# A nanobody against a Stage 0 sporulation protein A homolog

The target, a Stage 0 sporulation protein A homolog from Eubacteriales (possibly a single domain of it): MEDSKISVLIADDNKEFCSILNDYLLNQKDIVVTGIAKDGREALQLIQERKPDLVVLDIIMPHLDGLGVLEQLNTLDIEKIPRVIILVRV

The starting nanobody: QVQLQESGGGLVQTGGSLRLSCKASGRTSNLELMAWSRQAPGKQREFVASIMVGDGYTYYSGSVKGRFTVSRDNAKETVYLQMNDLKPEDSAVYYCAAFEQYYDSSGYRRNSYWGRGTQVTVSS

Computed backbone of the complex, before any changes:
Amino acid sequence: MEDSKISVLIADDNKEFCSILNDYLLNQKDIVVTGIAKDGREALQLIQERKPDLVVLDIIMPHLDGLGVLEQLNTLDIEKIPRVIILVRV
Amino acid sequence: QVQLQESGGGLVQTGGSLRLSCKASGRTSNLELMAWSRQAPGKQREFVASIMVGDGYTYYSGSVKGRFTVSRDNAKETVYLQMNDLKPEDSAVYYCAAFEQYYDSSGYRRNSYWGRGTQVTVSS
Repeated sequence: MEDSKISVLIADDNKEFCSILNDYLLNQKDIVVTGIAKDGREALQLIQERKPDLVVLDIIMPHLDGLGVLEQLNTLDIEKIPRVIILVRV
Repeated sequence: QVQLQESGGGLVQTGGSLRLSCKASGRTSNLELMAWSRQAPGKQREFVASIMVGDGYTYYSGSVKGRFTVSRDNAKETVYLQMNDLKPEDSAVYYCAAFEQYYDSSGYRRNSYWGRGTQVTVSS
């Protein structure tokens, strides 16, 4: 009965921000967090494995930045295409 | 589909300034973000600056913050990068990028676009 929840992947290398956002989202009854990626390479791996509905994507990350993730998503042959929310940290 | 064309690169001495432009053409109405990245020989491409099309919010990498300014002219579909106090480590090919996402009759769509780049060379 919970198949209608929105699944979210968080991609950000800031551990404290990720923890705060995860805690906030876990309090929402229609949302589930399916993963937290600390860089762009992990983000792409988890997108393919966990097939989230939504990715909260930071631009500045090690190894592959958020612009690189967006570019790679265009070329991946994935059946479920996540929507992206681009984070700009203040 | 969107086409991006950068201009304004060149050779400049340390401490100098350049202004890069990126003109977007084609179907630009769904653009959400425009950004600048750069790539020096033998290095990975790195983020420089971005601007959100909707509210104009800007973001900068730490290496350029305070020296570079990104801005957008909505009427001309053009993004600028004003680069001040240039250093030799700023030498790179600068790429313009754009991201869009929207729904149409065929479903959810997202695309990213990249320009061909413009060379910036900062001499000592």

The site on the target spans a helix carrying Leu67, Leu70, Glu71, Leu73 and Asn74, a strand carrying Arg83, Val84 and Ile86, and loop residues including Ile59, Ile60, Ile81, Pro82 and Val88. The nanobody meets it with all three binding loops (CDR1, CDR2 and CDR3) and some framework residues. Numbering runs sequentially along each chain and follows no antibody scheme.

All structures and binding effects described here come from computation, not experiment. Each step makes a swap in the working design, the best so far, and is judged against it.

## CDR1 beside Ile86

Step 1 is Leu33→Gly, and computed binding goes down sharply. The binder's Leu33 rests against the target's Ile86, whereas the glycine variant has no reliable docked position. Glycine removes the hydrophobic side chain and frees the backbone, and either could unsettle CDR1.

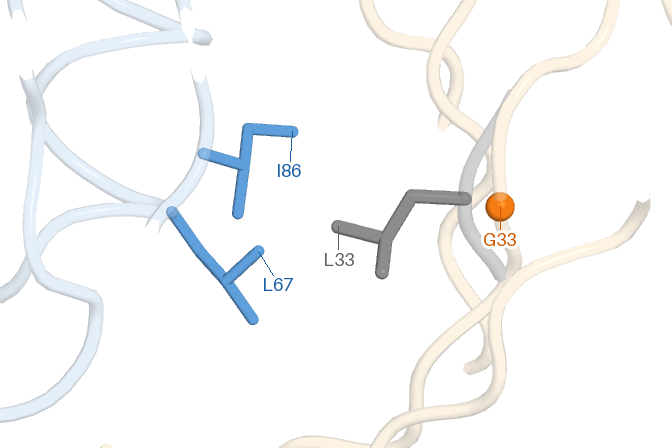
Leu33→Gly overlaid on the earlier pose near target Leu67 and Ile86, with the old side chain gray, the new one orange and target residues blue. These views use one predicted model apiece and draw its polar contacts as dashes; a bond that most other predictions lack is treated as absent in the text.

Step 2, Leu33→Val, is also predicted to impair binding severely, again leaving the complex uncertain. Valine is hydrophobic, but it is shorter and branches next to the backbone. Together, these swaps suggest that leucine's length and shape matter, for reaching Ile86 or for supporting the loop. Leu33 stays.

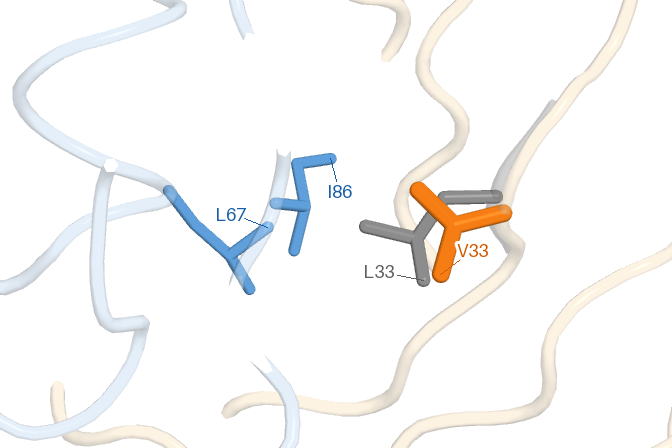
Leu33→Val, with target Leu67 and Ile86.

## CDR3 and the surface around Leu67

With Tyr108→Asn in step 3, the nanobody is predicted to bind more tightly. The tyrosine lies across the target's Ile81, Pro82 and Arg83. Asparagine still sits against Arg83, and adds hydrogen bonds to it and to the backbone of Pro82. A compact amide, able to both donate and accept hydrogen bonds, seems to suit this spot better than a broad ring.

Other binder residues adjust too: Phe99 reaches the target's Leu67, while Arg110 leaves Leu73 for Val84 and a backbone hydrogen bond with Asn74. Asn108 joins the working design.

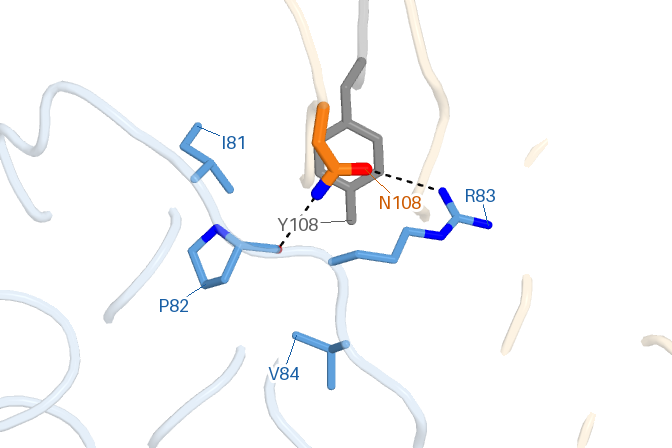
Tyr108→Asn, with target Ile81, Pro82, Arg83 and Val84.

Step 4 makes Phe99→Leu, which is far less likely to bind, by the model. This CDR3 phenylalanine covers Leu67 and Leu70 on the target helix, and with leucine no convincing complex emerges. The smaller side chain probably cannot fill the space that the flat ring occupies, so the ring is kept.

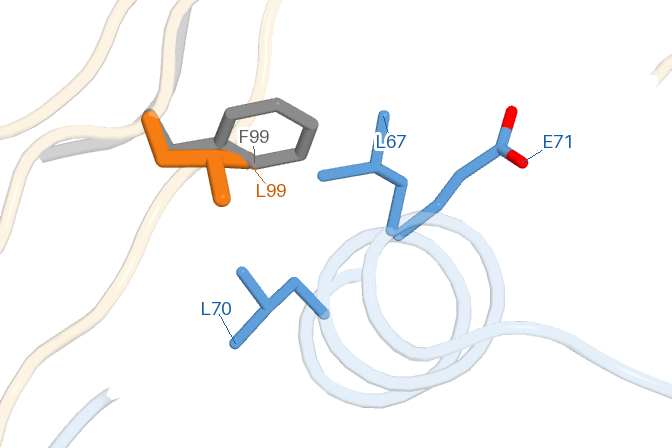
Phe99→Leu overlaid on the earlier pose, with target Leu67, Leu70 and Glu71.

In step 5, Arg109→Glu sends computed binding steeply down and leaves the docking uncertain. The binder's Arg109 only grazes the target's Ile81, so its contacts do not explain the result. Reversing the charge might disturb the shape of CDR3 or its wider electrostatics. The arginine remains.

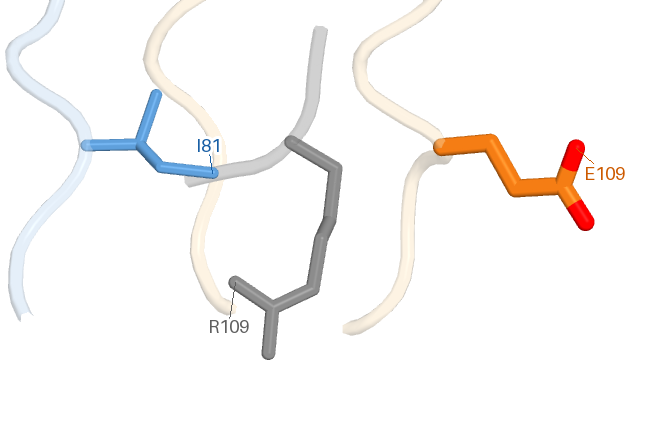
Arg109→Glu overlaid on the earlier pose, with target Ile81.

Ala35→Leu, step 6, is much inferior by the score. The methyl group of this CDR1 alanine already touches the target's Leu67, and the leucine variant cannot be placed with confidence. A larger hydrophobic group helps only where there is room for it, and here there appears to be little. Ala35 is retained.

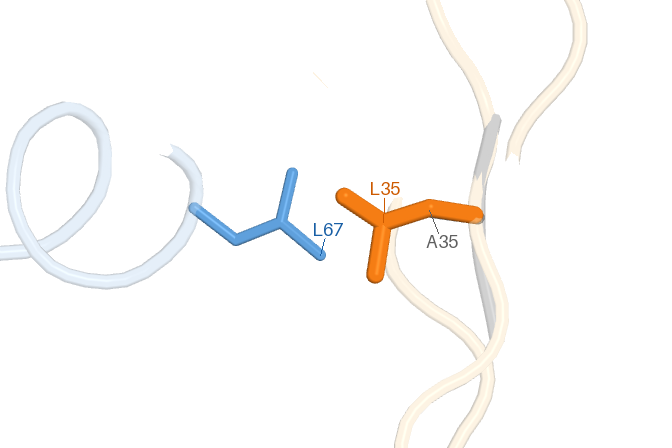
Ala35→Leu overlaid on the earlier pose, with target Leu67.

## Along Ile81 to Val84

Step 7 brings Arg110→Val, and computed binding goes up. The CDR3 arginine lies against the target's Ile81 and Val84, with a backbone hydrogen bond to Asn74. Valine gives up that bond and nestles against Leu73 and Ile81. These neighbours are nonpolar, so a compact hydrophobic group plausibly fits better than a long, flexible one with a charged tip.

The effects spread. The binder's Glu32 forms a salt bridge with the target's Arg83, and Phe99 and Gln101 settle against Val84. Meanwhile Leu33 slips off Ile86, Phe99 leaves Leu67, and Asn108 loses its hydrogen bond to Arg83. The predicted gain may reflect this whole rearrangement. Val110 is carried forward alongside Asn108.

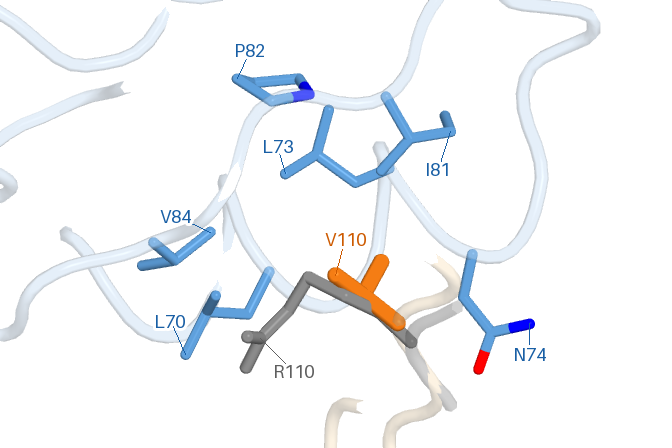
Arg110→Val, with target Leu70, Leu73, Asn74, Ile81, Pro82 and Val84.

After Asn108→Ala in step 8, the nanobody is predicted to bind more weakly. Asparagine touches the target's Pro82 and Arg83 and hydrogen-bonds to the Pro82 backbone, while alanine manages only contact with Ile81. Since both tyrosine and alanine fare worse in the model, the amide itself probably matters, beyond simply being smaller than a ring. Asn108 stays.

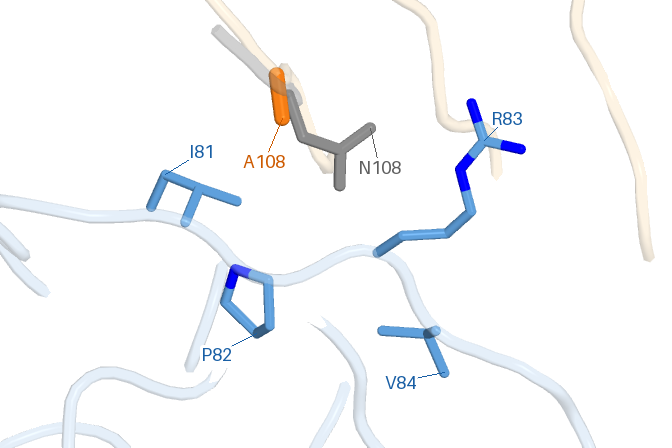
Asn108→Ala, with target Ile81, Pro82, Arg83 and Val84.

Step 9, Gln101→Asp, is predicted to impair binding greatly. This CDR3 glutamine lies along the target's Arg83 and Val84 and hydrogen-bonds to the Val84 backbone. With aspartate, the model finds no trustworthy binding position. Aspartate is shorter and charged, and it lacks the amide's hydrogen-bond donor, so it is likely a poor substitute against this strand. The glutamine is kept.

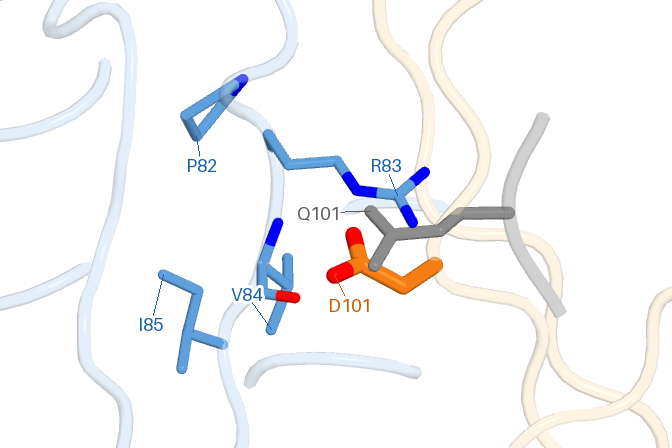
Gln101→Asp overlaid on the earlier pose, with target Pro82, Arg83, Val84 and Ile85.

## Leu67 and the flanking tyrosines

Step 10 puts in Ala35→Phe, and computed binding falls a long way. The ring touches the target's Leu67, as alanine does, but framework contacts disappear: the hydrogen bond from Gln44 to the backbone of target His63, the backbone bond from Phe47 to Asp65, and the contact of Trp114 with Leu67. The extra bulk may wedge the surfaces apart, which would also fit the leucine result. Alanine remains.

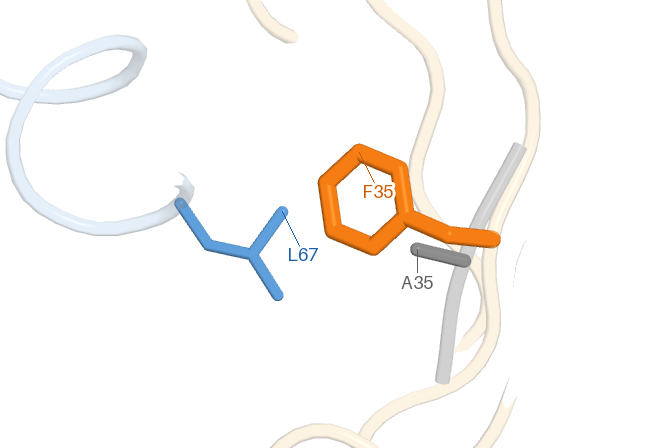
Ala35→Phe, with target Leu67.

With Tyr59→Phe in step 11, computed binding is essentially unchanged. The binder's Tyr59, in CDR2, rests on the target's Ile59 and Val88. Phenylalanine keeps those contacts and adds Ile60. The hydroxyl seems dispensable, but removing it brings no clear advantage, so the working design keeps tyrosine.

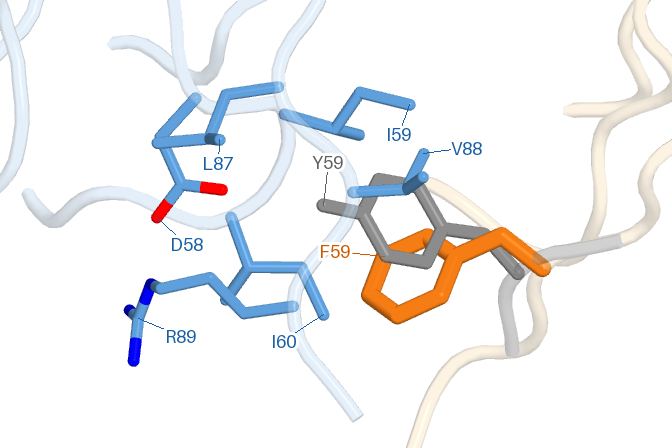
Tyr59→Phe, with target Ile59, Ile60, Val88 and Arg89.

Tyr103→Phe, step 12, comes out about level by the score. This CDR3 tyrosine leans on the target's Arg83, whereas phenylalanine makes no lasting contact with the target. Elsewhere, the backbone of the binder's Val110 picks up a hydrogen bond to Asn74. Either the changes offset each other or neither matters much, and the swap is not adopted.

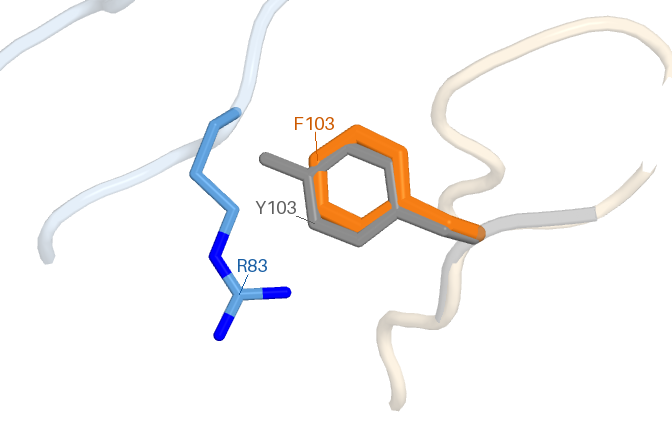
Tyr103→Phe, with target Arg83.

Step 13, Tyr59→Ser, leaves the nanobody about as likely to bind, by the model. In place of a ring against the target's Ile59 and Val88, serine merely brushes Val88. The binder's Met52 now contacts Val88, and Ser112 hydrogen-bonds to the backbone of target Leu70, which may compensate. Tyr59 stays, although even its ring appears optional: a conspicuous contact need not be an essential one.

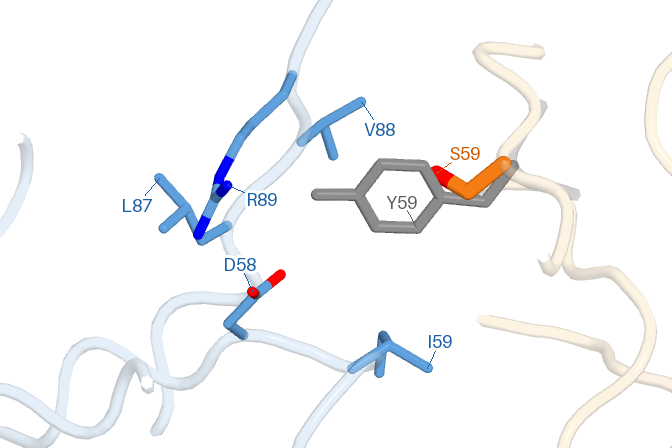
Tyr59→Ser, with target Asp58, Ile59, Val88 and Arg89.

## The helix and its neighbouring strand

Step 14 repeats Phe99→Leu, now with Val110 present, and computed binding goes down. Phenylalanine spans Leu70 on the target helix and Val84 on the strand. Leucine keeps Leu70 but trades Val84 for Ile86. The loss is milder than in step 4, showing that the cost of a swap depends on the rest of the design. In both settings the ring seems the better fit, and it is retained.

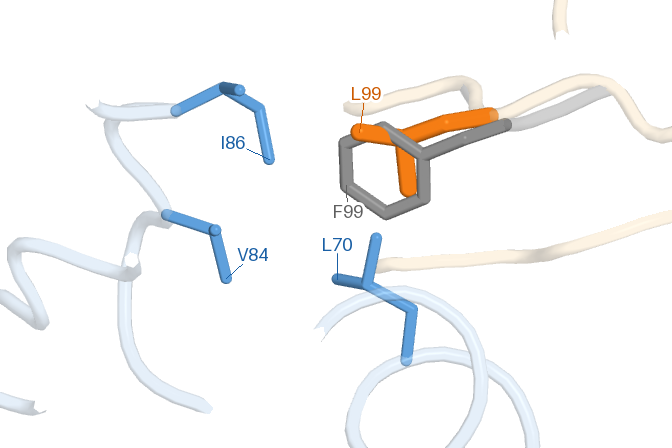
Phe99→Leu, with target Leu70, Val84 and Ile86.

In step 15, Ala35→Ser is predicted to weaken binding. Serine still touches the target's Leu67, while the binder's Ser112 loses its backbone hydrogen bond to Asn74. Serine is close to alanine in size, so the likelier problem is a hydroxyl pressed against a nonpolar side chain. Position 35 appears to need something both small and nonpolar, and it remains alanine.

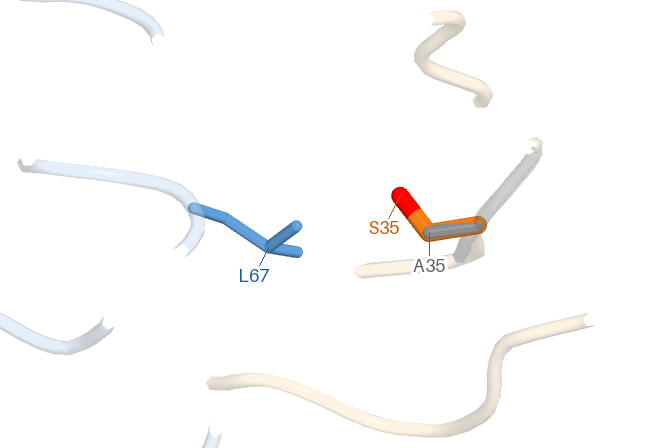
Ala35→Ser, with target Leu67.

Step 16 makes Ser112→Phe, which is superior by the score. The CDR3 serine contributes a backbone hydrogen bond to the target's Asn74. Phenylalanine loses that bond but lays its ring across Leu67, Leu70 and Glu71, probably burying hydrophobic helix surface that serine is too small to cover.

The binder's Leu33 and Phe99 regain contact with the target's Ile86, and Trp114 leaves Leu67 and forms a hydrogen bond to Glu71. Asn108 no longer presses on Pro82, and the bond between Gln44 and His63 is lost. Some of these same contacts vanish in steps 10 and 15, so their loss alone is unlikely to explain those results. Phe112 joins Asn108 and Val110 in the working design.

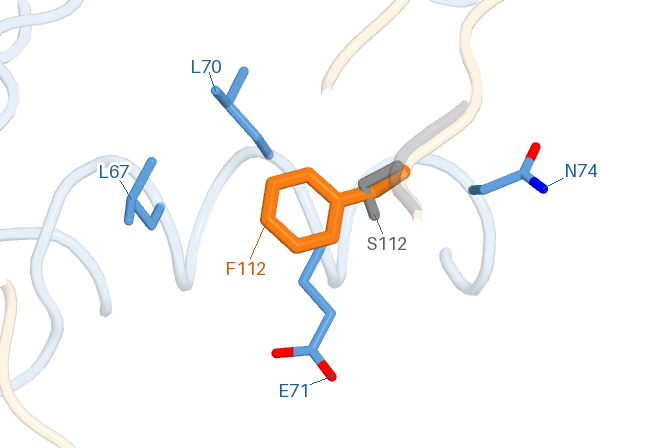
Ser112→Phe, with target Leu67, Leu70, Glu71 and Asn74.

With Phe99→Val in step 17, the nanobody is less likely to bind, by the model. The ring now reaches the target's Leu70, Val84 and Ile86, while valine touches only Leu70. A new backbone hydrogen bond from the binder's Phe112 to Asn74 does not make up the difference. Like leucine, valine seems too small to bridge helix and strand fully, so Phe99 stays.

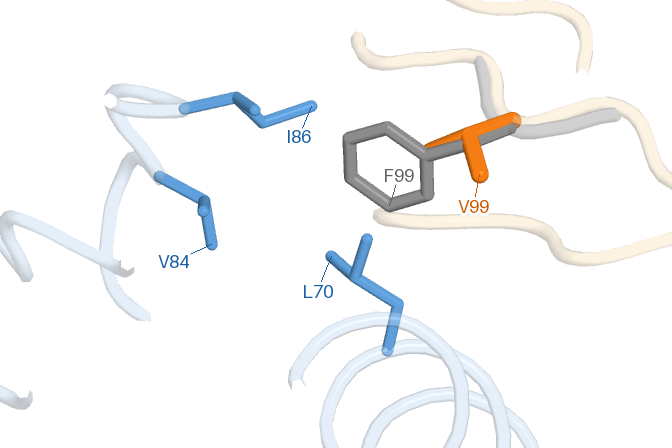
Phe99→Val, with target Leu70, Val84 and Ile86.

Step 18 returns to Gln101→Asp, now with Phe112 present, and the variant is predicted to bind far more weakly. Aspartate keeps contact with the target's Arg83, adds a salt bridge to it and still hydrogen-bonds to the Val84 backbone. It does lose glutamine's packing against Val84, but the contacts hardly account for so large a drop. One possibility is that stripping water from the carboxylate costs more than the salt bridge repays. Gln101 is kept.

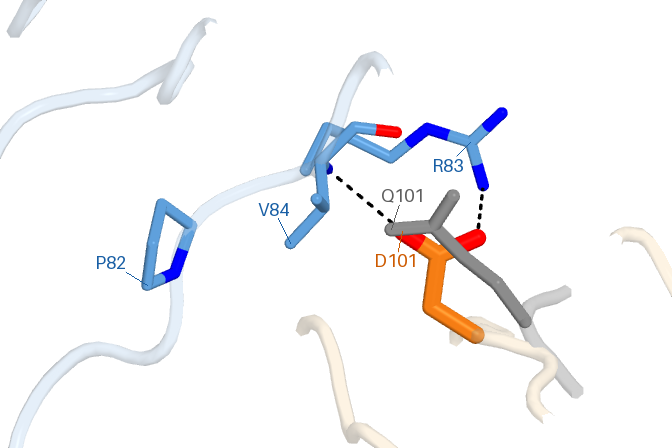
Gln101→Asp, with target Pro82, Arg83 and Val84.

Tyr103→Leu, step 19, makes little difference to computed binding. The tyrosine by now only skims the target's Arg83, and leucine has no persistent partner on the target. As the phenylalanine result also suggests, this position seems peripheral. The working design is unchanged.

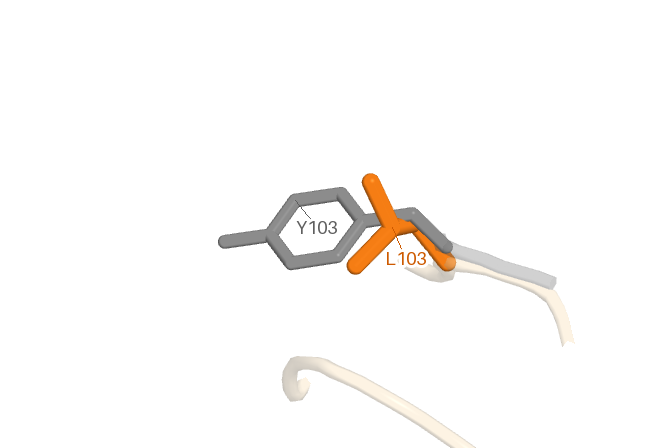
Close-up of Tyr103→Leu, with no target residue near enough to be drawn.

## The whole interface

The best design is the one from step 16, carrying Tyr108→Asn + Arg110→Val + Ser112→Phe, all in CDR3. It is predicted to bind far more tightly than the starting nanobody, and its interface is modelled with confidence.

Its sequence: QVQLQESGGGLVQTGGSLRLSCKASGRTSNLELMAWSRQAPGKQREFVASIMVGDGYTYYSGSVKGRFTVSRDNAKETVYLQMNDLKPEDSAVYYCAAFEQYYDSSGNRVNFYWGRGTQVTVSS

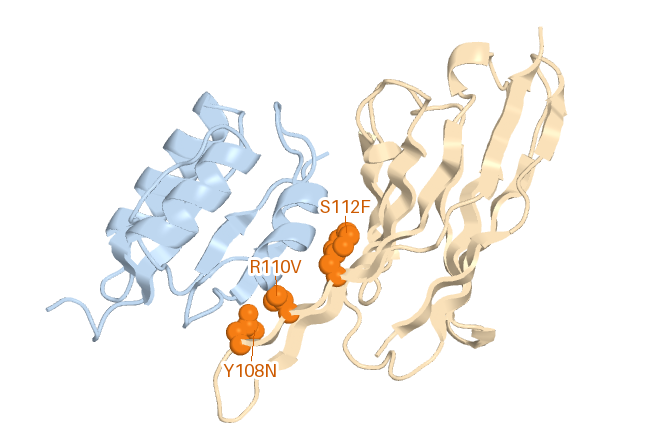
The final complex, with the target pale blue, the binder pale orange and side chains that differ from the start shown as orange spheres.

The predictions favor close hydrophobic coverage of the target's helix and neighbouring strand. That means an aromatic ring at binder position 99 spanning Leu70, Val84 and Ile86, another at 112 over Leu67, Leu70 and Glu71, and a compact nonpolar residue at 110 against Leu73 and Ile81. In CDR1, they favor leucine at 33 beside Ile86 and alanine at 35 against Leu67.

Along the target's Pro82 to Val84, they favor neutral amides that hydrogen-bond to the backbone: the binder's Gln101 and Asn108. Its Glu32, Phe47 and Trp114 also contact the target, though no swap tests their importance. Binder positions 59 and 103 tolerate the replacements tried.

The changes to avoid in the binder, by these predictions, are shrinking residue 33 or 99, adding bulk or polarity at 35, removing the amide at 108, and placing aspartate at 101 or glutamate at 109.